The target, a DUF2218 domain-containing protein from Corynebacterium: MTTESTAHVITDRPGRYGKQLTSHLGRRLQSSWDAEAEHGQITFGGEEFSGGLVGEVTLTAAEGTLLLELTTEEQHVEQIESVVGRHLVGFGKKDELNVSFERSNGTAGTSYTAADAPGPKPREER

The starting binder, a 113-residue nanobody: DVQLQASGGGSVQAGGSLRLSCVASQNVSSFNVLGWYRQVPGSQRERVALIVKGKELYAGSVEGRFTISRDNAKNSIYLQMNNLKPEDSAVYYCRATRFRIYWGQGTQVTVSS

This is the structural model for those sequences.
């Protein structure tokens, strides 16, 4: 069953973080970023290295906020929220970013702060 | 409280054209993202075309064949679909984003070979 999840990340640099997240995850996932629109997408296509996750994430820079939109299945939504949220708060530790997701299916979305950022990574980029 | 009403679907032969319309209950200029998605049974909805900050963005599979447009006076967005192929057969949904994602009702497009 398709589920949507949305987060509005408050920041003075929404385009920077949107491009950064898209570029980072795009090393392994199908992605695109349009600099003029300040809009990007990341596609989880069921790849084994991503845990078989299937879904789309779109990123839109708006005034003072980065809009994150996940369109996925109920069984994938929490893990995709975690991938997106943990990486983003990791990029934005100095800005102390907060990412809180709200879902369309009535269940509580997840939330992330700097404490949730990924730890020291072995060989892969954040 | 945002309502989107899609229409214009139908059956056409391959190579044909269709124009989809979506009327919003609120001013279309108030949305961060406007666009069209499509879905075949058993698959996830996939992005077709978006308008973001006035820029038209297309999925690679439809680029050059489909054109998205907006008419602020009619609170509408459109999808002109040319050179249609059987693989374009799907239910098409208009979508808008402001505070959350809003979906229109689907309209069926069927392209026969």
């Amino acid at each position: 069953m398709t589920t949507e999840s949305t987060a509005h990340v408050i920041t003075d640099r929404p385009g920077r973080y949107g491009k950064q997240l898209t570029s980072h995850l795009g090393r392994r996932l199908q992605s695109s970023w349009d600099a003029e629109a300040e809009h990007g997408q990341i596609t989880f296509g069921g790849e084994e290295f991503s845990g078989g996750l299937v879904g789309e994430v779109t990123l839109t820079a708006a005034e003072g906020t980065l809009l994150l939109e996940l369109t996925t299945e109920e069984q994938h939504v929490e893990q995709i929220e975690s991938v997106v949220g943990r990486h983003l708060v990791g990029f934005g530790k100095k800005d102390e970013l907060n990412v809180s997701f709200e879902r369309s299916n009535g269940t509580a979305g997840t939330s992330y702060t700097a404490a949730d950022a990924p730890g020291p990574k072995p060989r892969e980029e954040r | 409280d945002v309502q989107l009403q899609a229409s214009g679907g139908g059956s056409v032969q391959a190579g044909g054209s269709l124009r989809l319309s979506c009327v919003a209950s609120q001013n279309v200029s108030s949305f961060n993202v406007l666009g069209w998605y499509r879905q075949v049974p058993g698959s996830q909805r996939e992005r077709v075309a978006l308008i973001v900050k006035g820029k038209e963005l297309y999925a690679g599979s439809v680029e050059g064949r489909f054109t998205i447009s907006r008419d602020n006076a009619k609170n509408s967005i459109y999808l002109q679909m040319n050179n249609l192929k059987p693989e374009d057969s799907a239910v098409y949904y208009c979508r808008a984003t402001r505070f959350r994602i809003y979906w229109g009702q689907g309209t069926q497009v069927t392209v026969s070979s």

The site lay mainly on the target's strands and was rich in acidic residues, including E4, D34, E38, E56 and E69, with E36 and A37 contributed by a loop. The binder's CDR2 sat by target D34 to H39, and its CDR3 by target E4, H8 and E69. Numbering is sequential along each chain, not an antibody scheme. All structures were modelled, and all binding outcomes were predicted from them rather than measured. Each round made replacements in the incumbent, the best binder up to that point.

When N32→T and L57→H were introduced into the starting binder, predicted binding was weakened. N32, in CDR1, had rested against target L67, and L57, in CDR2, against target D34 and H39. The variant could not be placed reliably, so there were no new contacts to read, and either replacement could have been responsible.

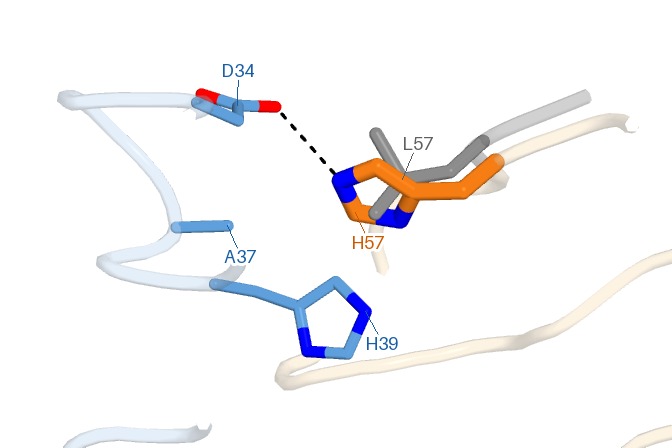
L57→H beside target D34, A37 and H39, with the old side chain gray, the new one orange and target residues blue, as in all the close-ups. These views use one predicted model apiece and draw its polar contacts as dashes; the text follows the consensus of the predictions, so the two can differ.

Against the incumbent, the variant with L50→S and F99→N won on predicted affinity by a wide margin. L50, in CDR2, had leaned on target H39, whereas serine made no steady contact. In CDR3, N99 kept the backbone hydrogen bond that F99 had made to target H8. Elsewhere, binder V33 reached target H39, Y37 settled against target E56, and Q44 hydrogen-bonded to the backbone of target F44. Binder R47 lost its salt bridge to target E56, and K55 and T97 lost contact with target A37 and L67, respectively. Shedding hydrophobic bulk may have let the binder seat differently, though neither replacement could be credited alone. Both were carried forward.

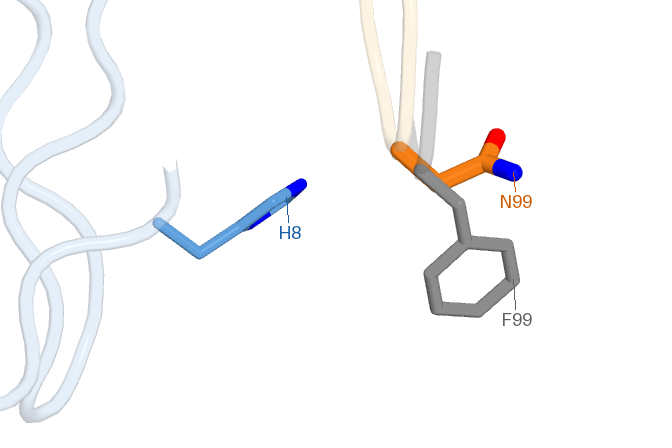
F99→N beside target H8.

Introducing V52→G brought a steep decline in predicted binding. This CDR2 valine had fitted against target A37 and H39, and without it no dependable pose emerged. Glycine has no side chain and makes a backbone more flexible, so it may have left a gap, loosened the loop, or both.

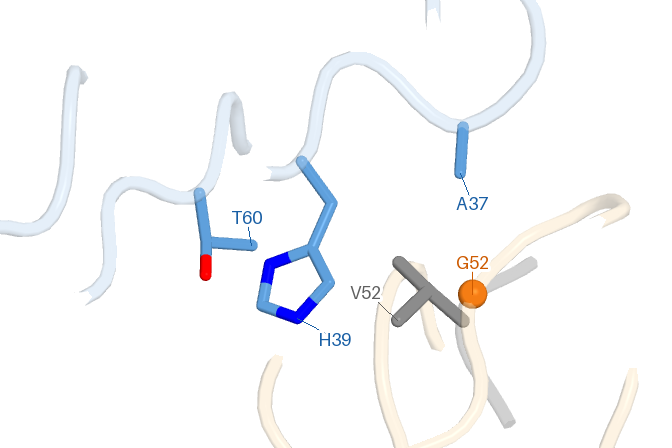
V52→G beside target A37, H39 and T60.

When T97→S was introduced into CDR3, predicted binding improved. In the incumbent, threonine had simply lain against target E69, while serine hydrogen-bonded to it. Dropping the methyl group probably freed the hydroxyl to face the carboxylate. S97 joined the incumbent.

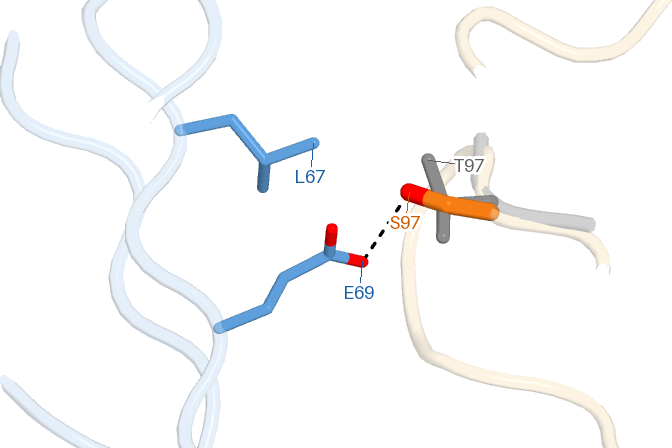
T97→S beside target L67 and E69.

The variant with K53→Y and N99→R lost heavily on computed affinity. K53 had tied CDR2 to the target through a salt bridge with E38, a hydrogen bond to the A61 backbone and contact with A37. The binder now adopted another pose, with Y53 against target T43 to G46, and R99 grazing target Q30 and S31 instead of bonding to H8. Tyrosine could not supply the charge that had paired with target E38, which may have released the binder.

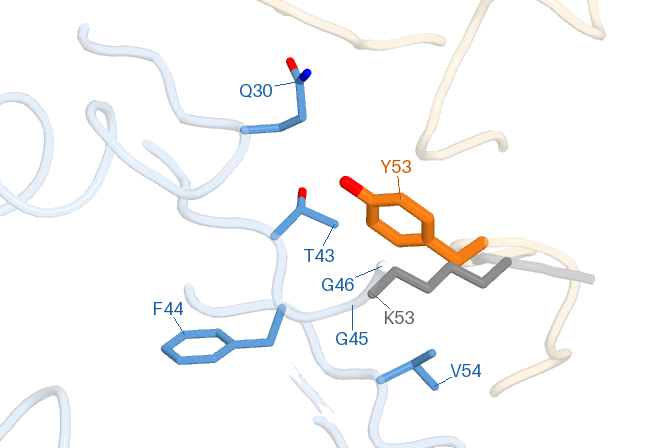
K53→Y with target Q30, T43 to G46 and V54, the old binder laid onto the new pose.

Introducing K55→T with I101→E produced a sharp drop in expected binding. K55, in CDR2, had formed salt bridges with target D34 and E36, and I101, in CDR3, had lain against target E4 and E69. The pose changed, leaving T55 by target V54 and E73, and E101 against target Q41, close to the like charge of target E56. Removing a positive charge and adding a negative one plausibly suited this acidic face poorly.

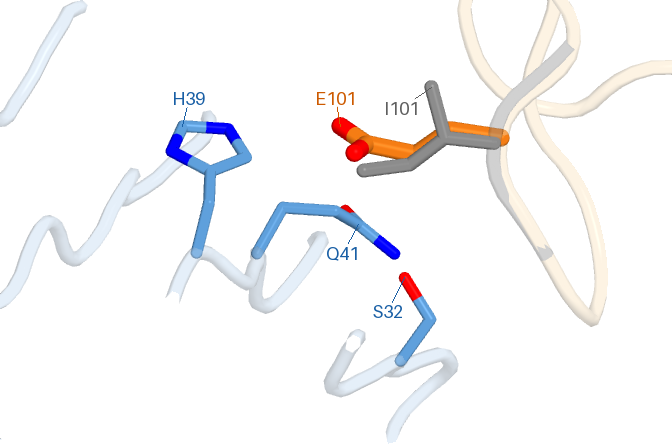
I101→E with target S32, H39 and Q41, the old binder laid onto the new pose.

When L57→M and S97→A went in together, modelled binding was greatly weakened, and the binder's placement became uncertain. Alanine lacked the hydroxyl that had bonded to target E69, and methionine put a longer, more flexible chain where leucine had met target D34 and H39. Their separate costs were unknown.

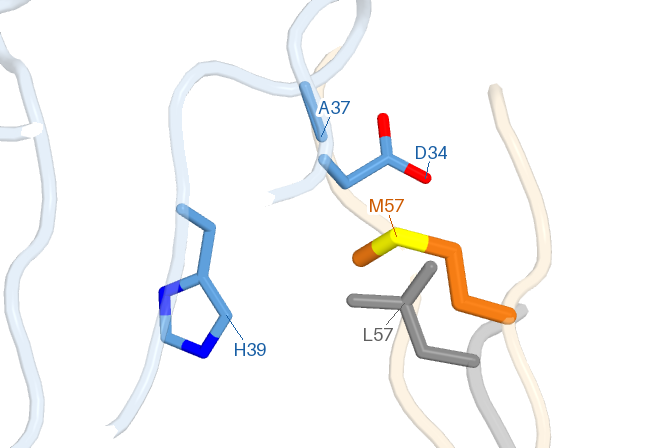
L57→M beside target D34, A37 and H39.

Against the incumbent, R100→Y lost badly on predicted affinity. This CDR3 arginine had only brushed target T6 and E69. Tyrosine touched and hydrogen-bonded to target E102, while binder R95 lost its hydrogen bond to target T58. These contacts hardly explained so large a loss, although the arginine's charge may have helped at a distance.

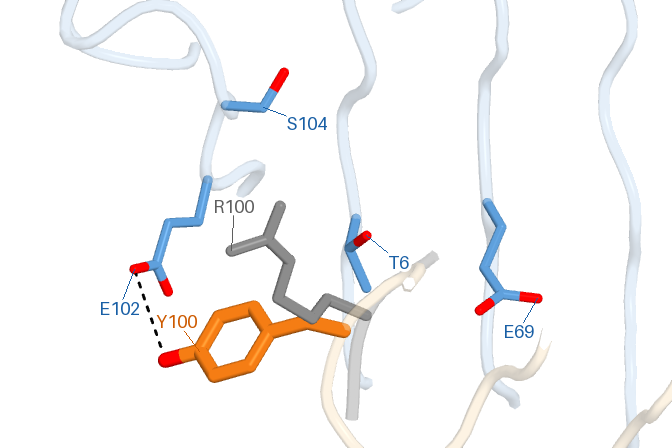
R100→Y with target T6, E69, E102 and S104.

Introducing K53→R and L57→E led to a large decline in computed binding, with no trustworthy pose. Arginine kept the positive charge, but its broader tip may not have reproduced lysine's bonds to target E38 and A61. Glutamate put an acid where leucine had touched target D34, so repulsion was another possible cause.

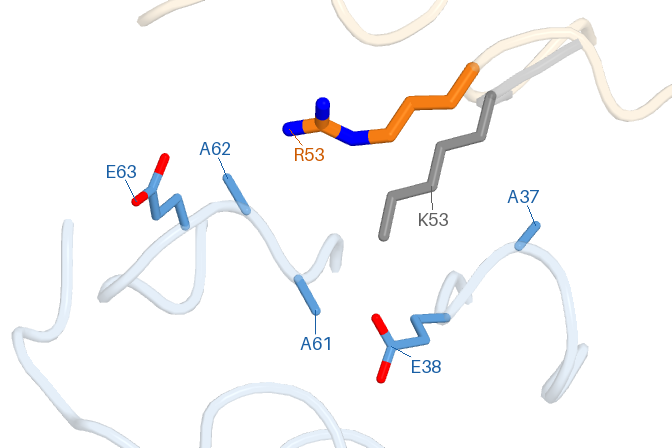
K53→R with target A37, E38 and A61 to E63, the variant laid onto the earlier design's pose.

When L57→R and R98→Q were introduced, predicted binding was again much weaker. R98, in CDR3, had made only glancing contact with target H8 and L67. An arginine at 57 might in principle have paired with target D34, but the model offered no settled arrangement to show it. Leucine's fit against target D34 and H39 may have mattered more than charge.

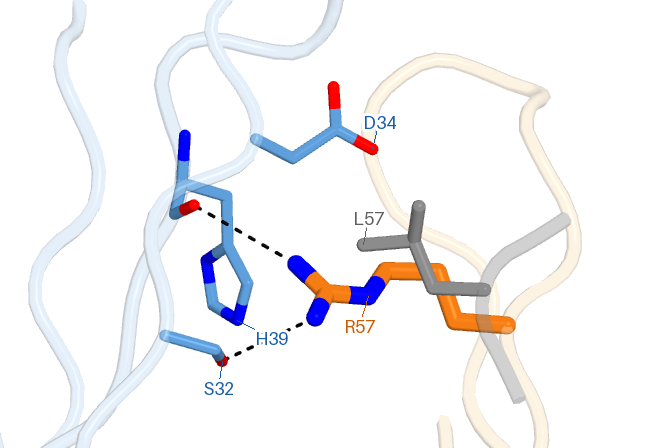
L57→R beside target S32, D34 and H39.

The variant carrying V33→A and K53→R fell far behind on expected affinity and could not be positioned with confidence. V33, in CDR1, had spanned target H39 and T60, a reach that alanine probably lacked. Both variants with R53 had now fared poorly, but each carried another replacement, so arginine's own effect remained open.

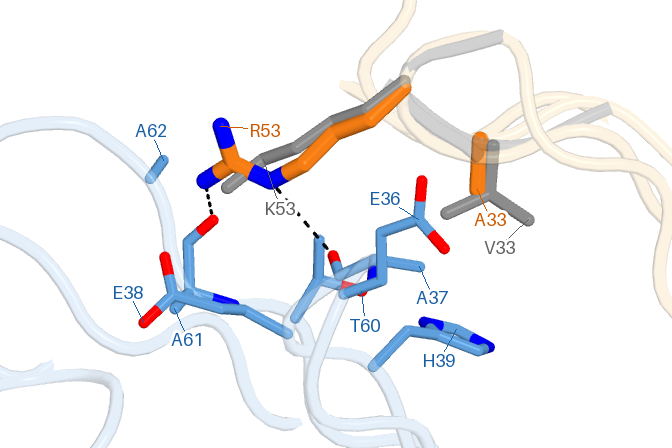
K53→R and V33→A with target E36 to H39 and T60 to A62.

Introducing L57→Y alone caused a large fall in predicted binding. Tyrosine kept leucine's contacts with target D34 and H39 and added a hydrogen bond to D34. Binder R47 regained its salt bridge to target E56, and K53 bonded to the backbone of target A37. However, the binder lost V33's contact with target H39, Y37's packing against target E56 and Q44's bond to target F44, the three gains that had accompanied L50→S and F99→N. The larger ring seemed to buy a local bond at the expense of the overall fit.

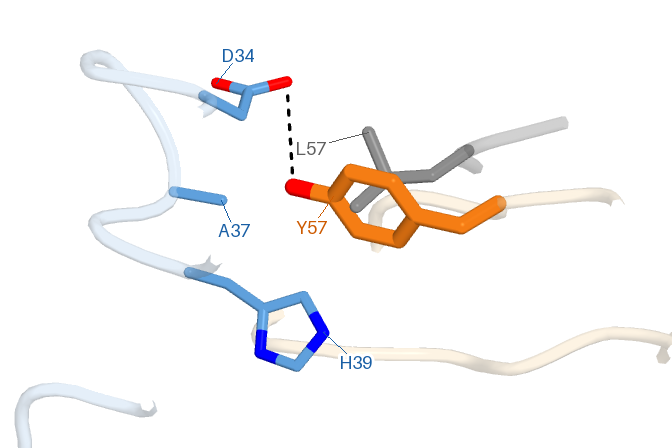
L57→Y beside target D34, A37 and H39.

When R98→Q and I101→L were introduced, modelled binding was weakened. Q98 stayed at the fringe, skimming target H8, L67 and E69. L101 kept isoleucine's contacts with target E4 and E69 and added a backbone hydrogen bond to E69, while binder Q44 no longer pressed against target G55. These small shifts gave no clear explanation, though the lost positive charge may have contributed.

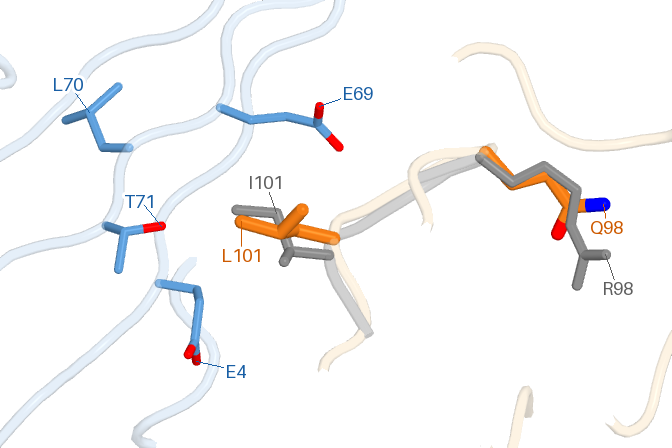
I101→L and R98→Q with target E4, E69, L70 and T71.

Against the incumbent, K53→Y with N99→S lost by a wide margin on computed affinity. Y53 again left target A37, E38 and A61 for T43 to G46 in a different pose, and S99 gave up target H8 for faint contact with S31 and S32. A similar move with either a small or a large residue at 99 pointed to the tyrosine as its cause.

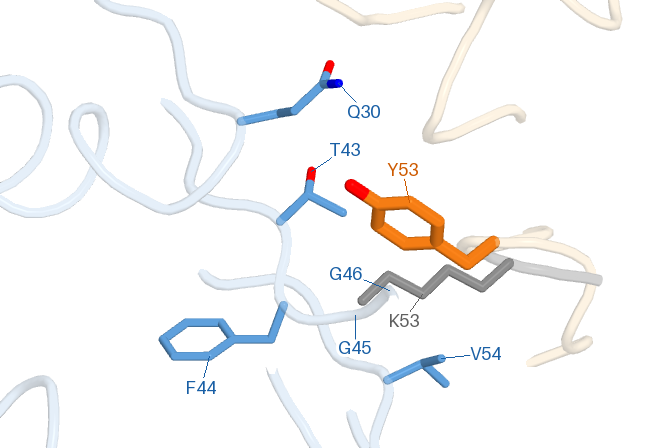
K53→Y with target Q30, T43 to G46 and V54, the old binder laid onto the new pose.

Introducing K53→P and I101→Y brought a severe decline in expected binding and left the pose unresolved. Proline could not form lysine's salt bridge with target E38 and may have strained CDR2. Tyrosine may also have been too bulky for the place isoleucine had held against target E4 and E69.

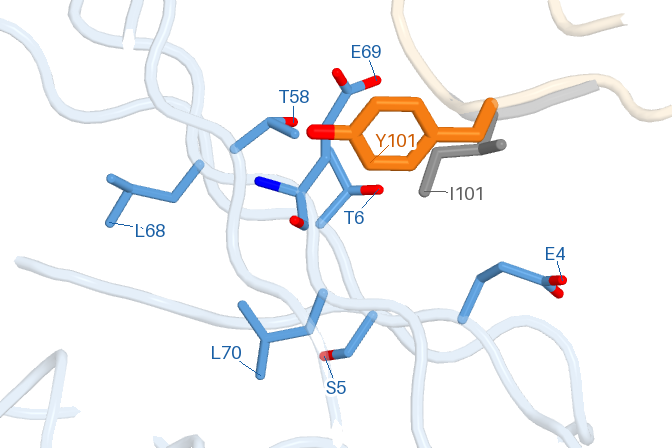
I101→Y with target E4 to T6, T58 and L68 to L70, the variant laid onto the earlier design's pose.

When K53→Y was introduced by itself, predicted binding was weakened. Y53 lay against target T43, F44 and G45, away from lysine's partners, showing that this replacement sufficed to change the modelled pose. The loss was milder than when N99 was also replaced, suggesting that those replacements had added a cost of their own.

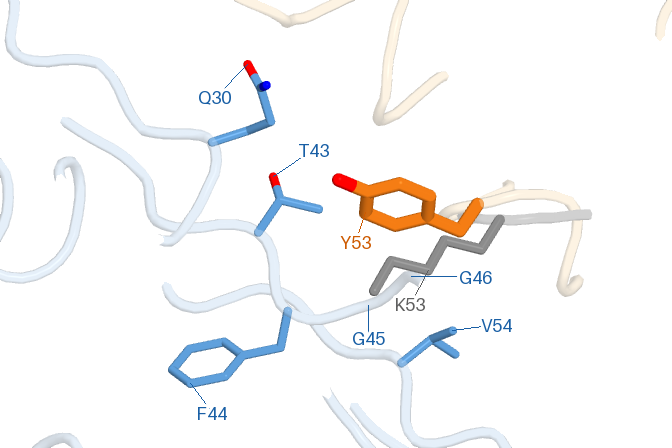
K53→Y with target Q30, T43 to G46 and V54, the old binder laid onto the new pose.

The V52→S variant roughly tied with the incumbent on predicted affinity. Serine retained valine's contacts with target A37 and H39 and hydrogen-bonded to the A37 backbone. Binder K55 and L57 also reached target A37, and K53 drew against target E38. Given the glycine result, this position appeared to need a side chain, though not necessarily a hydrophobic one. The incumbent kept V52.

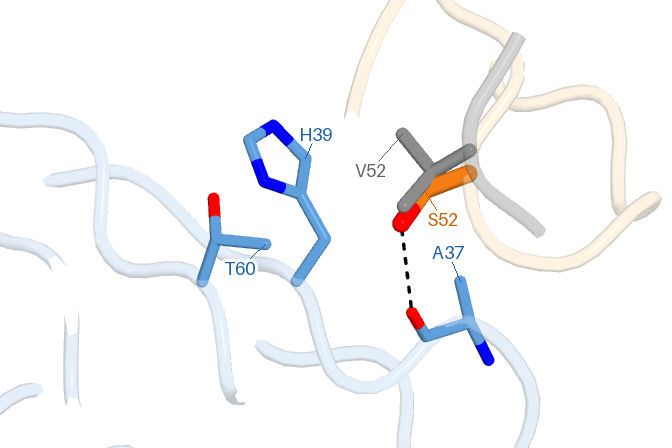
V52→S beside target A37, H39 and T60.

The best design overall carried L50→S, T97→S and F99→N. It had a confidently modelled interface and was predicted to bind far better than the starting binder: DVQLQASGGGSVQAGGSLRLSCVASQNVSSFNVLGWYRQVPGSQRERVASIVKGKELYAGSVEGRFTISRDNAKNSIYLQMNNLKPEDSAVYYCRASRNRIYWGQGTQVTVSS

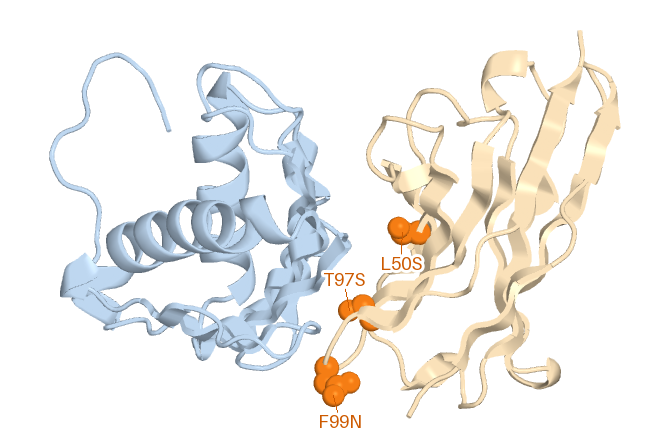
The whole final complex, with the target pale blue, the binder pale orange and the side chains that differ from the start as orange spheres.

The predictions favored a binder that met this target's acidic residues with positive charges and hydrogen-bond donors. In CDR2, that meant K53 for target E38 and the A61 backbone, and K55 for target D34 and E36. In CDR3, it meant R95 and S97 for target E69, with R100 retained nearby. Around target H39 they favored compact side chains: valine at 33, valine or serine at 52, and leucine at 57. S50 and N99 were favored as a pair, and I101 against target E4 and E69 was never bettered. The binder's framework completed the interface, with Y37 bonding to target E56, Q44 to the backbone of target F44 and G55, and W103 to target E4.

The predictions clearly disfavored glycine at 52 and tyrosine at 53, 57 or 100. Every variant that removed a positive charge or added an acid also fared worse, although most carried a second replacement. An extra hydrogen bond was not enough to raise predicted affinity when contacts elsewhere were lost.